The target is thioredoxin from Strongyloidea: VIVSVIQVINSTSPVVVDFHADWCGPCRTLGPRLEEKVSGRNGAVLMAKINIDQAGELAMDYGVTAVPTVMSFKNGERIGMFTGVISDDEIDDFLDDAVNH

The starting binder is a nanobody, numbered sequentially along its chain: QVQLVQSGGGLVQAGGSLRLSCAASVRGFSITTMGWYRQAPGKQRELVADISSDGSTNYADSGKGRFTISRDNAKNTVYLQMNRLKPEDTAVYYCHAELEGESAFDAWGQGTQVTVSS

A model of the two together, with the target as the first chain:
């Protein structure tokens, strides 16, 4: 549930945002992996999910043209981004970069 | 890098025809399926038609018999011919591509408005 994605993105804590769609097969592969890895970091990083068909204007505002797309933010600044299903090691590096930023 | 550039669309009277084009610029990935989805205000994005690299087509019931999808694999371009258009066809039409390579993902173009007036 996204009451205000902008409030989450502007958090002082690192946030990863998973842009996804119901029709997207690779999204169903990435989502659970990302959730598991975020959960394993004991609150060091927050996670939000945005369904691009429910929040299309928001996805457009952030320049999302492919799914899954994951962006990391801290204090409203984008730290990183990746598109598609990447390896566990690459996801870990992405999350660690966000946490250590 | 993937870029999908759409052309075509616009305003047309009911019963008219439009042809949509979508050219993909892709490096490092294979496009397995291309096609179109559409989204009317207040509705979910829905499939219109798609075509696989082997030429296999799939049409949603709403446009079956009126719409024809085709693909030029050499140009990574997909075309949608829409005939006998109805006001119900009014929507934003998005070119979609399924891609495989180092990762797998789905991408879409910028969208084009199709408006069918009665």
């Amino acid at each position: 549930v996204i009451v205000s994605v902008i409030q989450v993105i502007n958090s002082t804590s690192p946030v990863v945002v998973d842009f996804h769609a119901d029709w997207c097969g690779p999204c169903r592969t990435l989502g659970p992996r990302l959730e598991e890895k975020v959960s394993g970091r004991n609150g060091a990083v927050l996670m939000a999910k945005i369904n691009i068909d429910q929040a299309g204007e928001l996805a457009m505002d952030y320049g999302v043209t492919a799914v899954p797309t994951v962006m990391s933010f801290k204090n409203g600044e984008r730290i990183g981004m990746f598109t598609g299903v990447i390896s566990d090691d690459e996801i870990d590096d992405f999350l660690d970069d966000a946490v250590n930023h | 890098q993937v870029q999908l550039v759409q052309s075509g669309g616009g305003l047309v009277q009911a019963g008219g025809s439009l042809r949509l084009s979508c050219a993909a610029s892709v490096r490092g990935f294979s496009i397995t399926t291309m096609g179109w989805y559409r989204q009317a205000p207040g509705k979910q994005r829905e499939l219109v038609a798609d075509i696989s690299s082997d030429g296999s087509t799939n049409y949603a019931d709403s446009g079956k018999g009126r719409f024809t999808i085709s693909r030029d694999n050499a140009k990574n371009t997909v075309y949608l011919q829409m005939n006998r258009l109805k006001p119900e066809d009014t929507a934003v039409y998005y070119c979609h591509a399924e891609l495989e390579g180092e990762s797998a993902f789905d991408a879409w173009g910028q969208g084009t408005q199709v408006t069918v007036s009665s």

All structures and binding changes here are computational predictions, not experimental observations.

The binder's A107, in the CDR3 loop, rests against the target's A66. Is A107F predicted to bind better, worse or the same? Worse, so the starting design remains the parent, the best design so far and the base for the next round. The model cannot place the variant reliably, but a phenyl ring may be too bulky here.

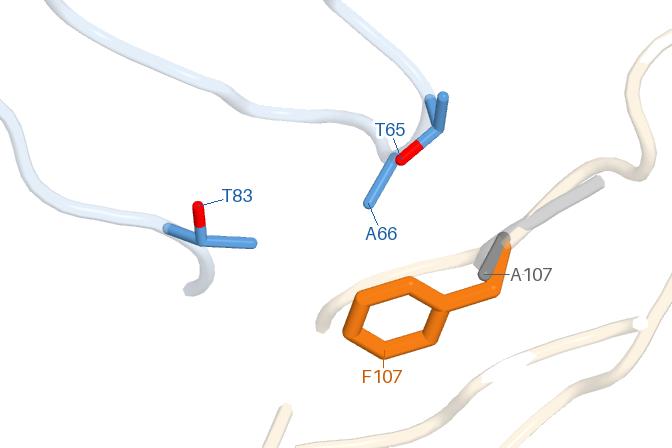
A107F near the target's T65, A66 and T83, overlaid on the parent's pose, with the old side chain gray, the new one orange and target residues blue. Dashes in these pictures mark polar contacts in a single prediction; some don't hold up in repeat predictions, and the text doesn't count them.

Also in CDR3, F105 lies against the target's A66, T83 and G84. Does F105I make the binder less sticky? Yes, it is predicted to be less sticky, and the mutation is dropped. No dependable pose emerges. A flat ring may cover this patch better than branched isoleucine can.

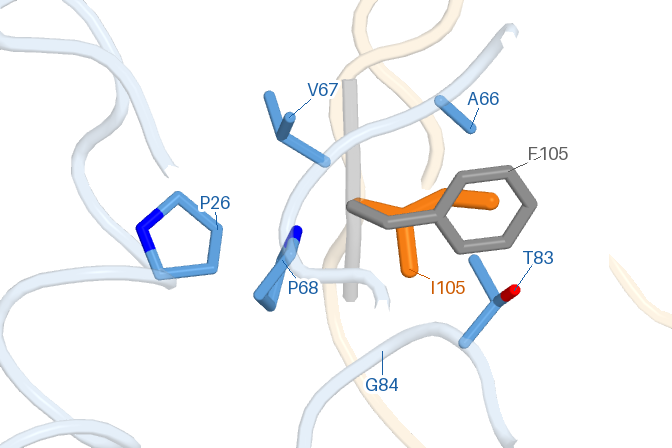
F105I with the target's A66, V67, P68, T83 and G84.

The binder's S103 touches the target's G84 and V85, while D106 touches W23 and shares a backbone hydrogen bond with V67. Does S103R+D106G strengthen or weaken the complex? It strengthens it in the model and becomes the parent. R103 hydrogen-bonds to the backbone of T83, and G106 keeps the V67 bond but leaves W23. The binder's E98 now reaches the target's G25 and P26, although F105 loses T83, A107 loses A66 and W108 loses its backbone bond to T65. The loop may be settling differently, but this round cannot divide the credit between the mutations.

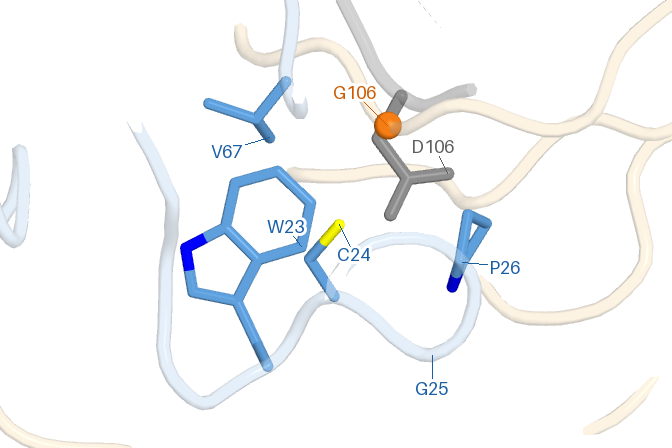
D106G with the target's W23, C24, G25, P26 and V67.

Would you expect R103L, which replaces the arginine bonded to the target's T83 backbone, to loosen the binder's hold? Yes, the predicted hold is far looser, and R103 stays. The model finds no convincing placement. Leucine's side chain is shorter and cannot donate a hydrogen bond, which probably matters here.

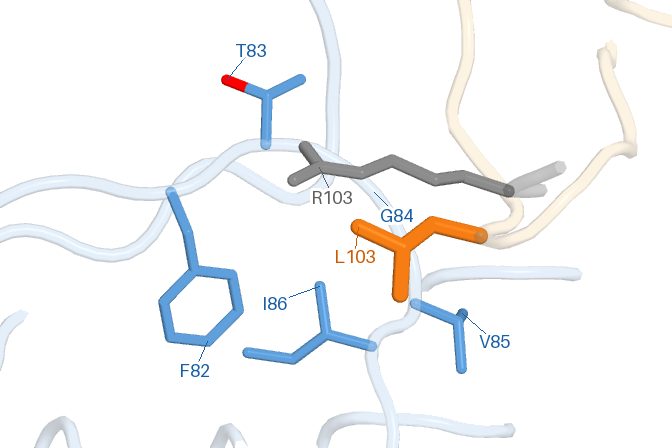
R103L overlaid on the parent's pose, near the target's T83, G84, V85 and I86.

With R103 bonded to the target's T83 and G106 to its V67, is R103L+G106A better, worse or the same? Far worse by prediction, so neither mutation is kept. The pose is uncertain, and since R103L already does great harm alone, little can be learned about the alanine.

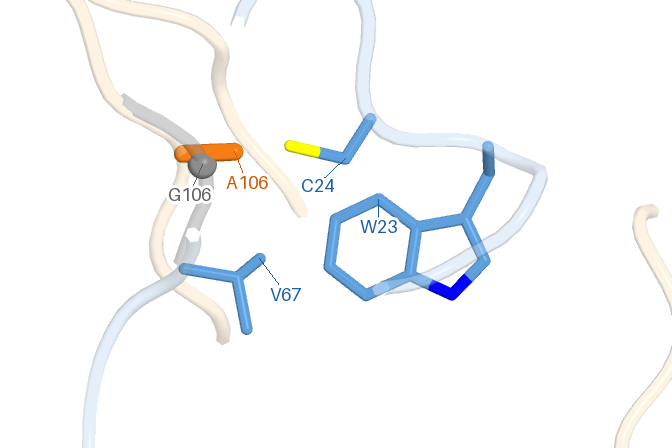
G106A with the target's W23, C24 and V67.

G106 meets the target through its backbone bond to V67. Does restoring the aspartate with G106D make the binder less sticky? Yes, in the model it does, and glycine stays. D106 keeps that bond and regains W23, and the binder's F105 and A107 recover their earlier contacts. Framework residue R45 gains W23 but fits less closely against D53, and E98 loses G25 and P26. This isolates a benefit from glycine when R103 is present, perhaps because it leaves room for E98 or removes a neighboring negative charge.

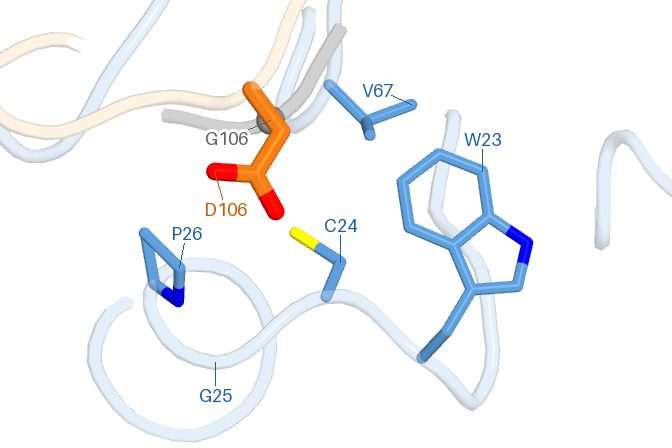
G106D with the target's W23, C24, G25, P26 and V67.

In CDR3, E98 touches the target's P26 and hydrogen-bonds to the G25 backbone, while R103 bonds to T83. Does E98K+R103L strengthen or weaken the complex? It greatly weakens the predicted complex, and the parent stands. No trustworthy pose results. Lysine cannot accept a hydrogen bond as glutamate can, but R103L alone could explain the loss.

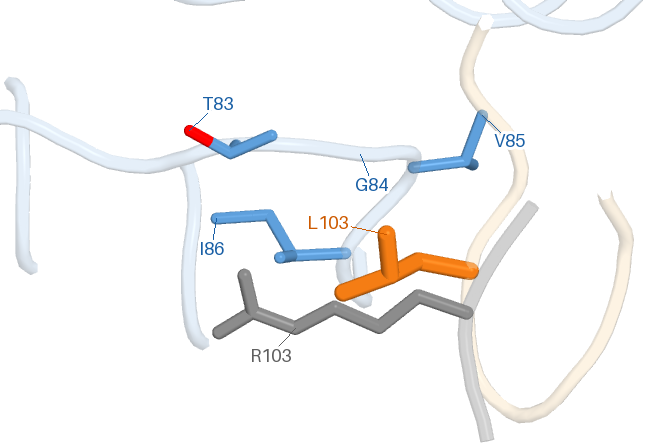
R103L, from the E98K+R103L variant, overlaid near the target's T83, G84, V85 and I86.

Would you expect E98T+R103Y, which replaces those same links to the target's G25, P26 and T83, to loosen the hold? Yes, the computed hold loosens, and the pair is discarded. The variant's placement is unclear. Threonine and tyrosine can both form hydrogen bonds but may lack the right reach or charge, and their effects cannot be separated.

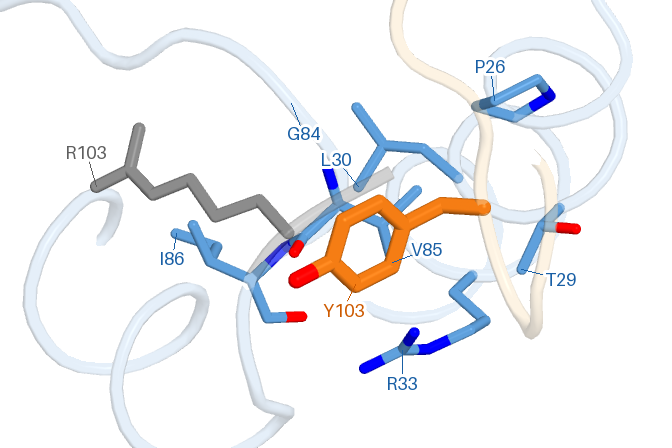
R103Y overlaid on the parent's pose, near the target's P26, T29, R33, V85 and I86.

The binder's A104 sits against the target's P26 and shares a backbone hydrogen bond with V85. Is A104I better, worse or the same? Predicted binding is far worse, so alanine remains. The model settles on no firm pose. Isoleucine branches right beside the backbone, where it could crowd P26 or disturb the V85 pairing.

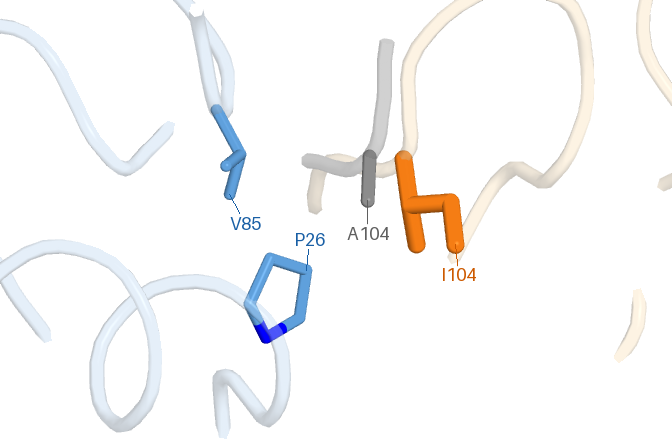
A104I with the target's P26 and V85.

H96, at the base of CDR3, leans on the target's W23. Does H96E make the binder less sticky? No, it is predicted to be about equally sticky, and the parent is unchanged. Glutamate also touches W23, which suggests that this contact does not depend on histidine's ring.

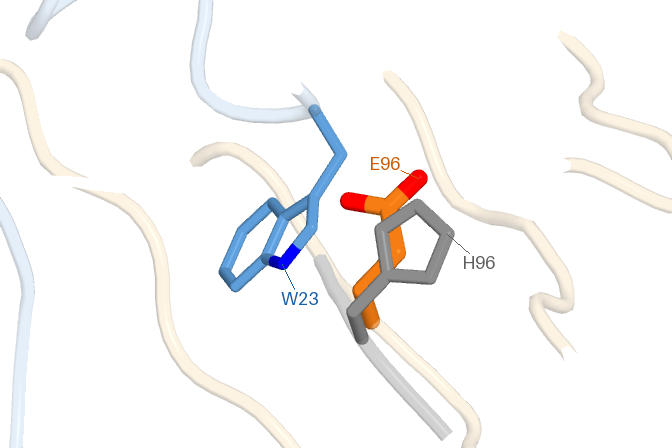
H96E with the target's W23.

Does E98F, which replaces only the glutamate touching the target's G25 and P26, strengthen or weaken the complex? It weakens it sharply in the model and is set aside. The pose is unreliable. A ring could in principle stack on proline, but phenylalanine gives up both the charge and the side-chain hydrogen bond, a likely cause of the loss.

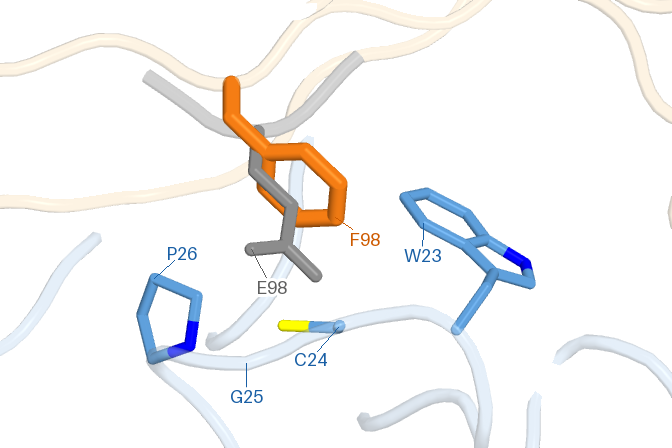
E98F with the target's W23, C24, G25 and P26.

The binder's A97 only grazes the target's W23. Would you expect A97K to loosen the hold? Yes, the prediction is a much looser hold, and A97 stays. There is no credible pose, and so slight a contact does not explain the drop. Lysine might disrupt the base of CDR3 itself.

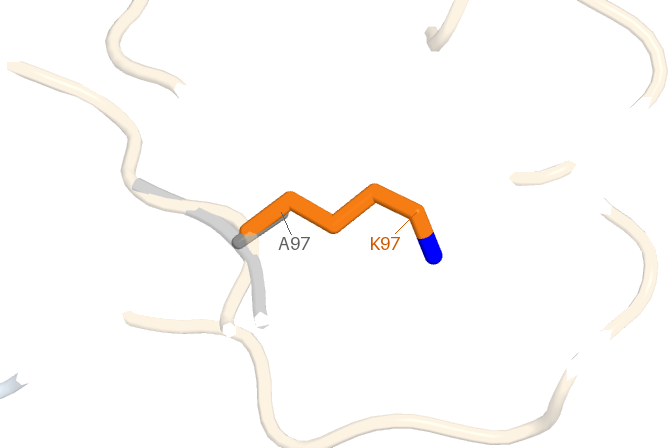
A97K overlaid on the parent's pose, with no target residue close enough to draw.

E98D shortens the side chain that meets the target's G25 and P26 by one carbon. Is it better, worse or the same? Better in the model, and it becomes the parent. D98 keeps both the G25 hydrogen bond and the P26 contact, so the contacts do not explain the gain. A shorter, less flexible acid may be easier to hold in place.

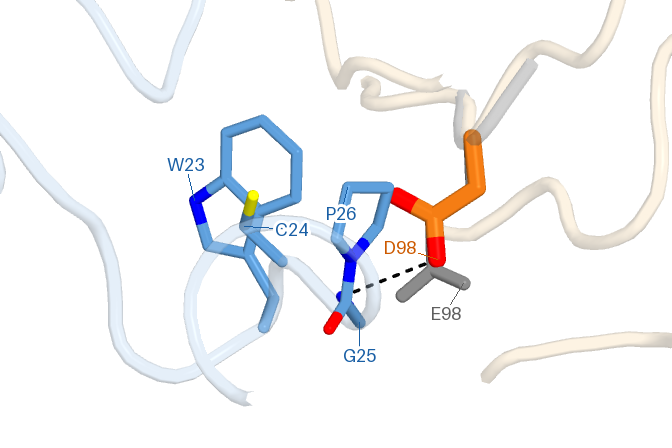
E98D with the target's W23, C24, G25 and P26.

A104 still touches the target's P26 and pairs its backbone with V85. Does A104S make the binder less sticky? No, it is predicted to become stickier, and the mutation is carried forward. Serine keeps the same contacts, leaving the reason open. Its small hydroxyl may suit the local water or loop shape without the crowding suspected for isoleucine.

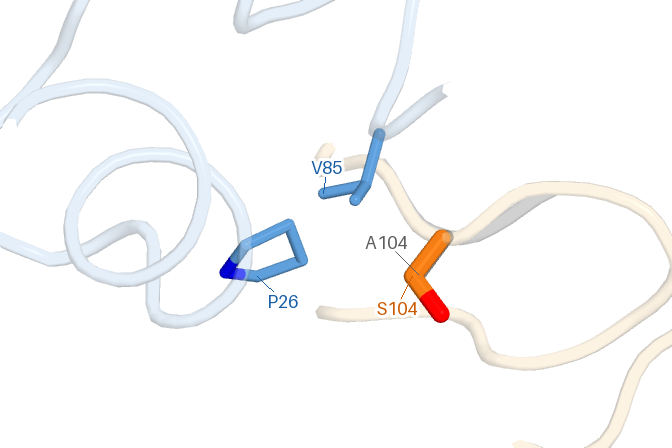
A104S with the target's P26 and V85.

In the new parent, D98 touches the target's C24 and P26 and hydrogen-bonds to the G25 backbone. Does D98L strengthen or weaken the complex? It weakens the computed complex severely, so aspartate stays. The model cannot position this variant with confidence. Leucine resembles aspartate in shape but is nonpolar, suggesting, as phenylalanine did, that this site needs polar chemistry.

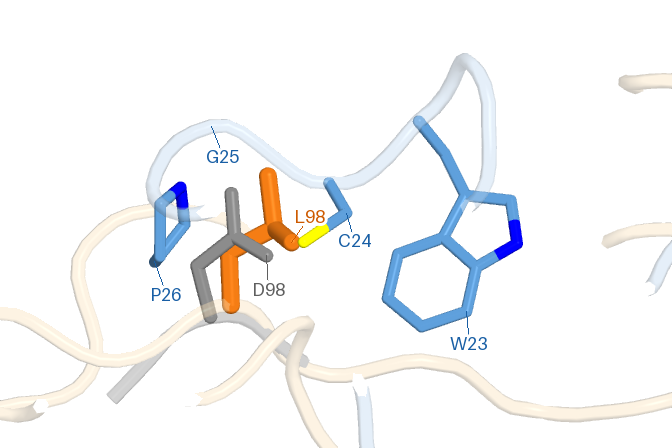
D98L overlaid on the parent's pose, near the target's W23, C24, G25 and P26.

S104 touches the target's P26 and bonds to the V85 backbone, while G106 bonds to that of V67. Would you expect S104Y+G106S to loosen the hold? Yes, the modelled hold loosens, and neither mutation is kept. Both backbone bonds survive, Y104 adds contact with V85, and S106 reaches W23 and C24. However, the binder's D98 loses C24 and its W108 loses V64. The larger side chains may nudge their neighbors out of place, though either mutation could be responsible.

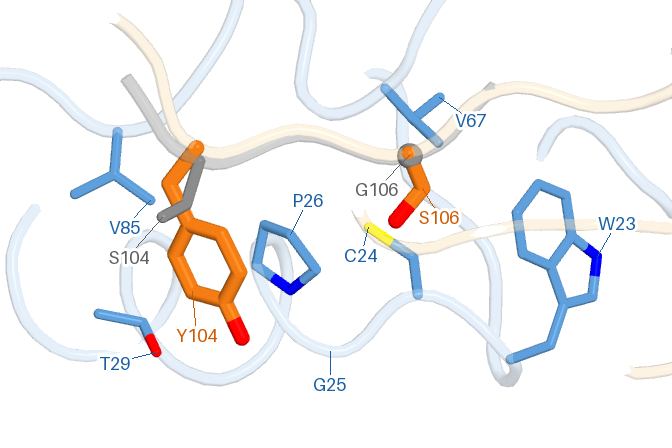
S104Y+G106S with the target's W23, C24, G25, P26, V67 and V85.

The best design overall carries E98D+S103R+A104S+D106G and is predicted to bind far better than the start, with moderate confidence in its interface: QVQLVQSGGGLVQAGGSLRLSCAASVRGFSITTMGWYRQAPGKQRELVADISSDGSTNYADSGKGRFTISRDNAKNTVYLQMNRLKPEDTAVYYCHADLEGERSFGAWGQGTQVTVSS

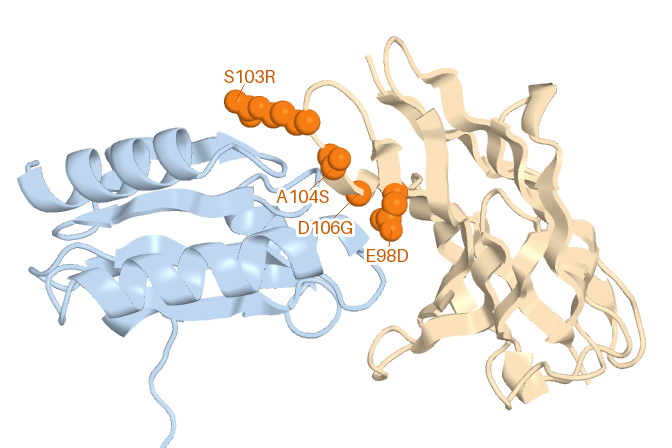
The whole final complex, with the target pale blue, the binder pale orange and side chains that differ from the start as orange spheres.

What does this target want from a binder? The predictions favor a CDR3 that hydrogen-bonds to the target's backbone. That means an acid at binder position 98 for G25, with aspartate ahead of glutamate, and arginine at 103 for T83, where it also touches I86. Small residues do best where the two backbones pair: serine at 104 opposite V85, and glycine at 106 opposite V67. Phenylalanine at 105, against A66, is preferred to isoleucine.

The binder's framework supplies the rest of the modelled interface, although these positions are never varied. W108 spreads over the target's W23, I52 and V64 through V67, Y37 touches W23, and R45 forms a salt bridge with D53. Position 96, also against W23, accepts histidine or glutamate.

The predictions argue against hydrophobic replacements at 98 and 103, isoleucine at 104, aspartate at 106, and swapping the alanines for lysine at 97 or phenylalanine at 107. They favor well-placed polar groups and a loop with room to fit over added bulk.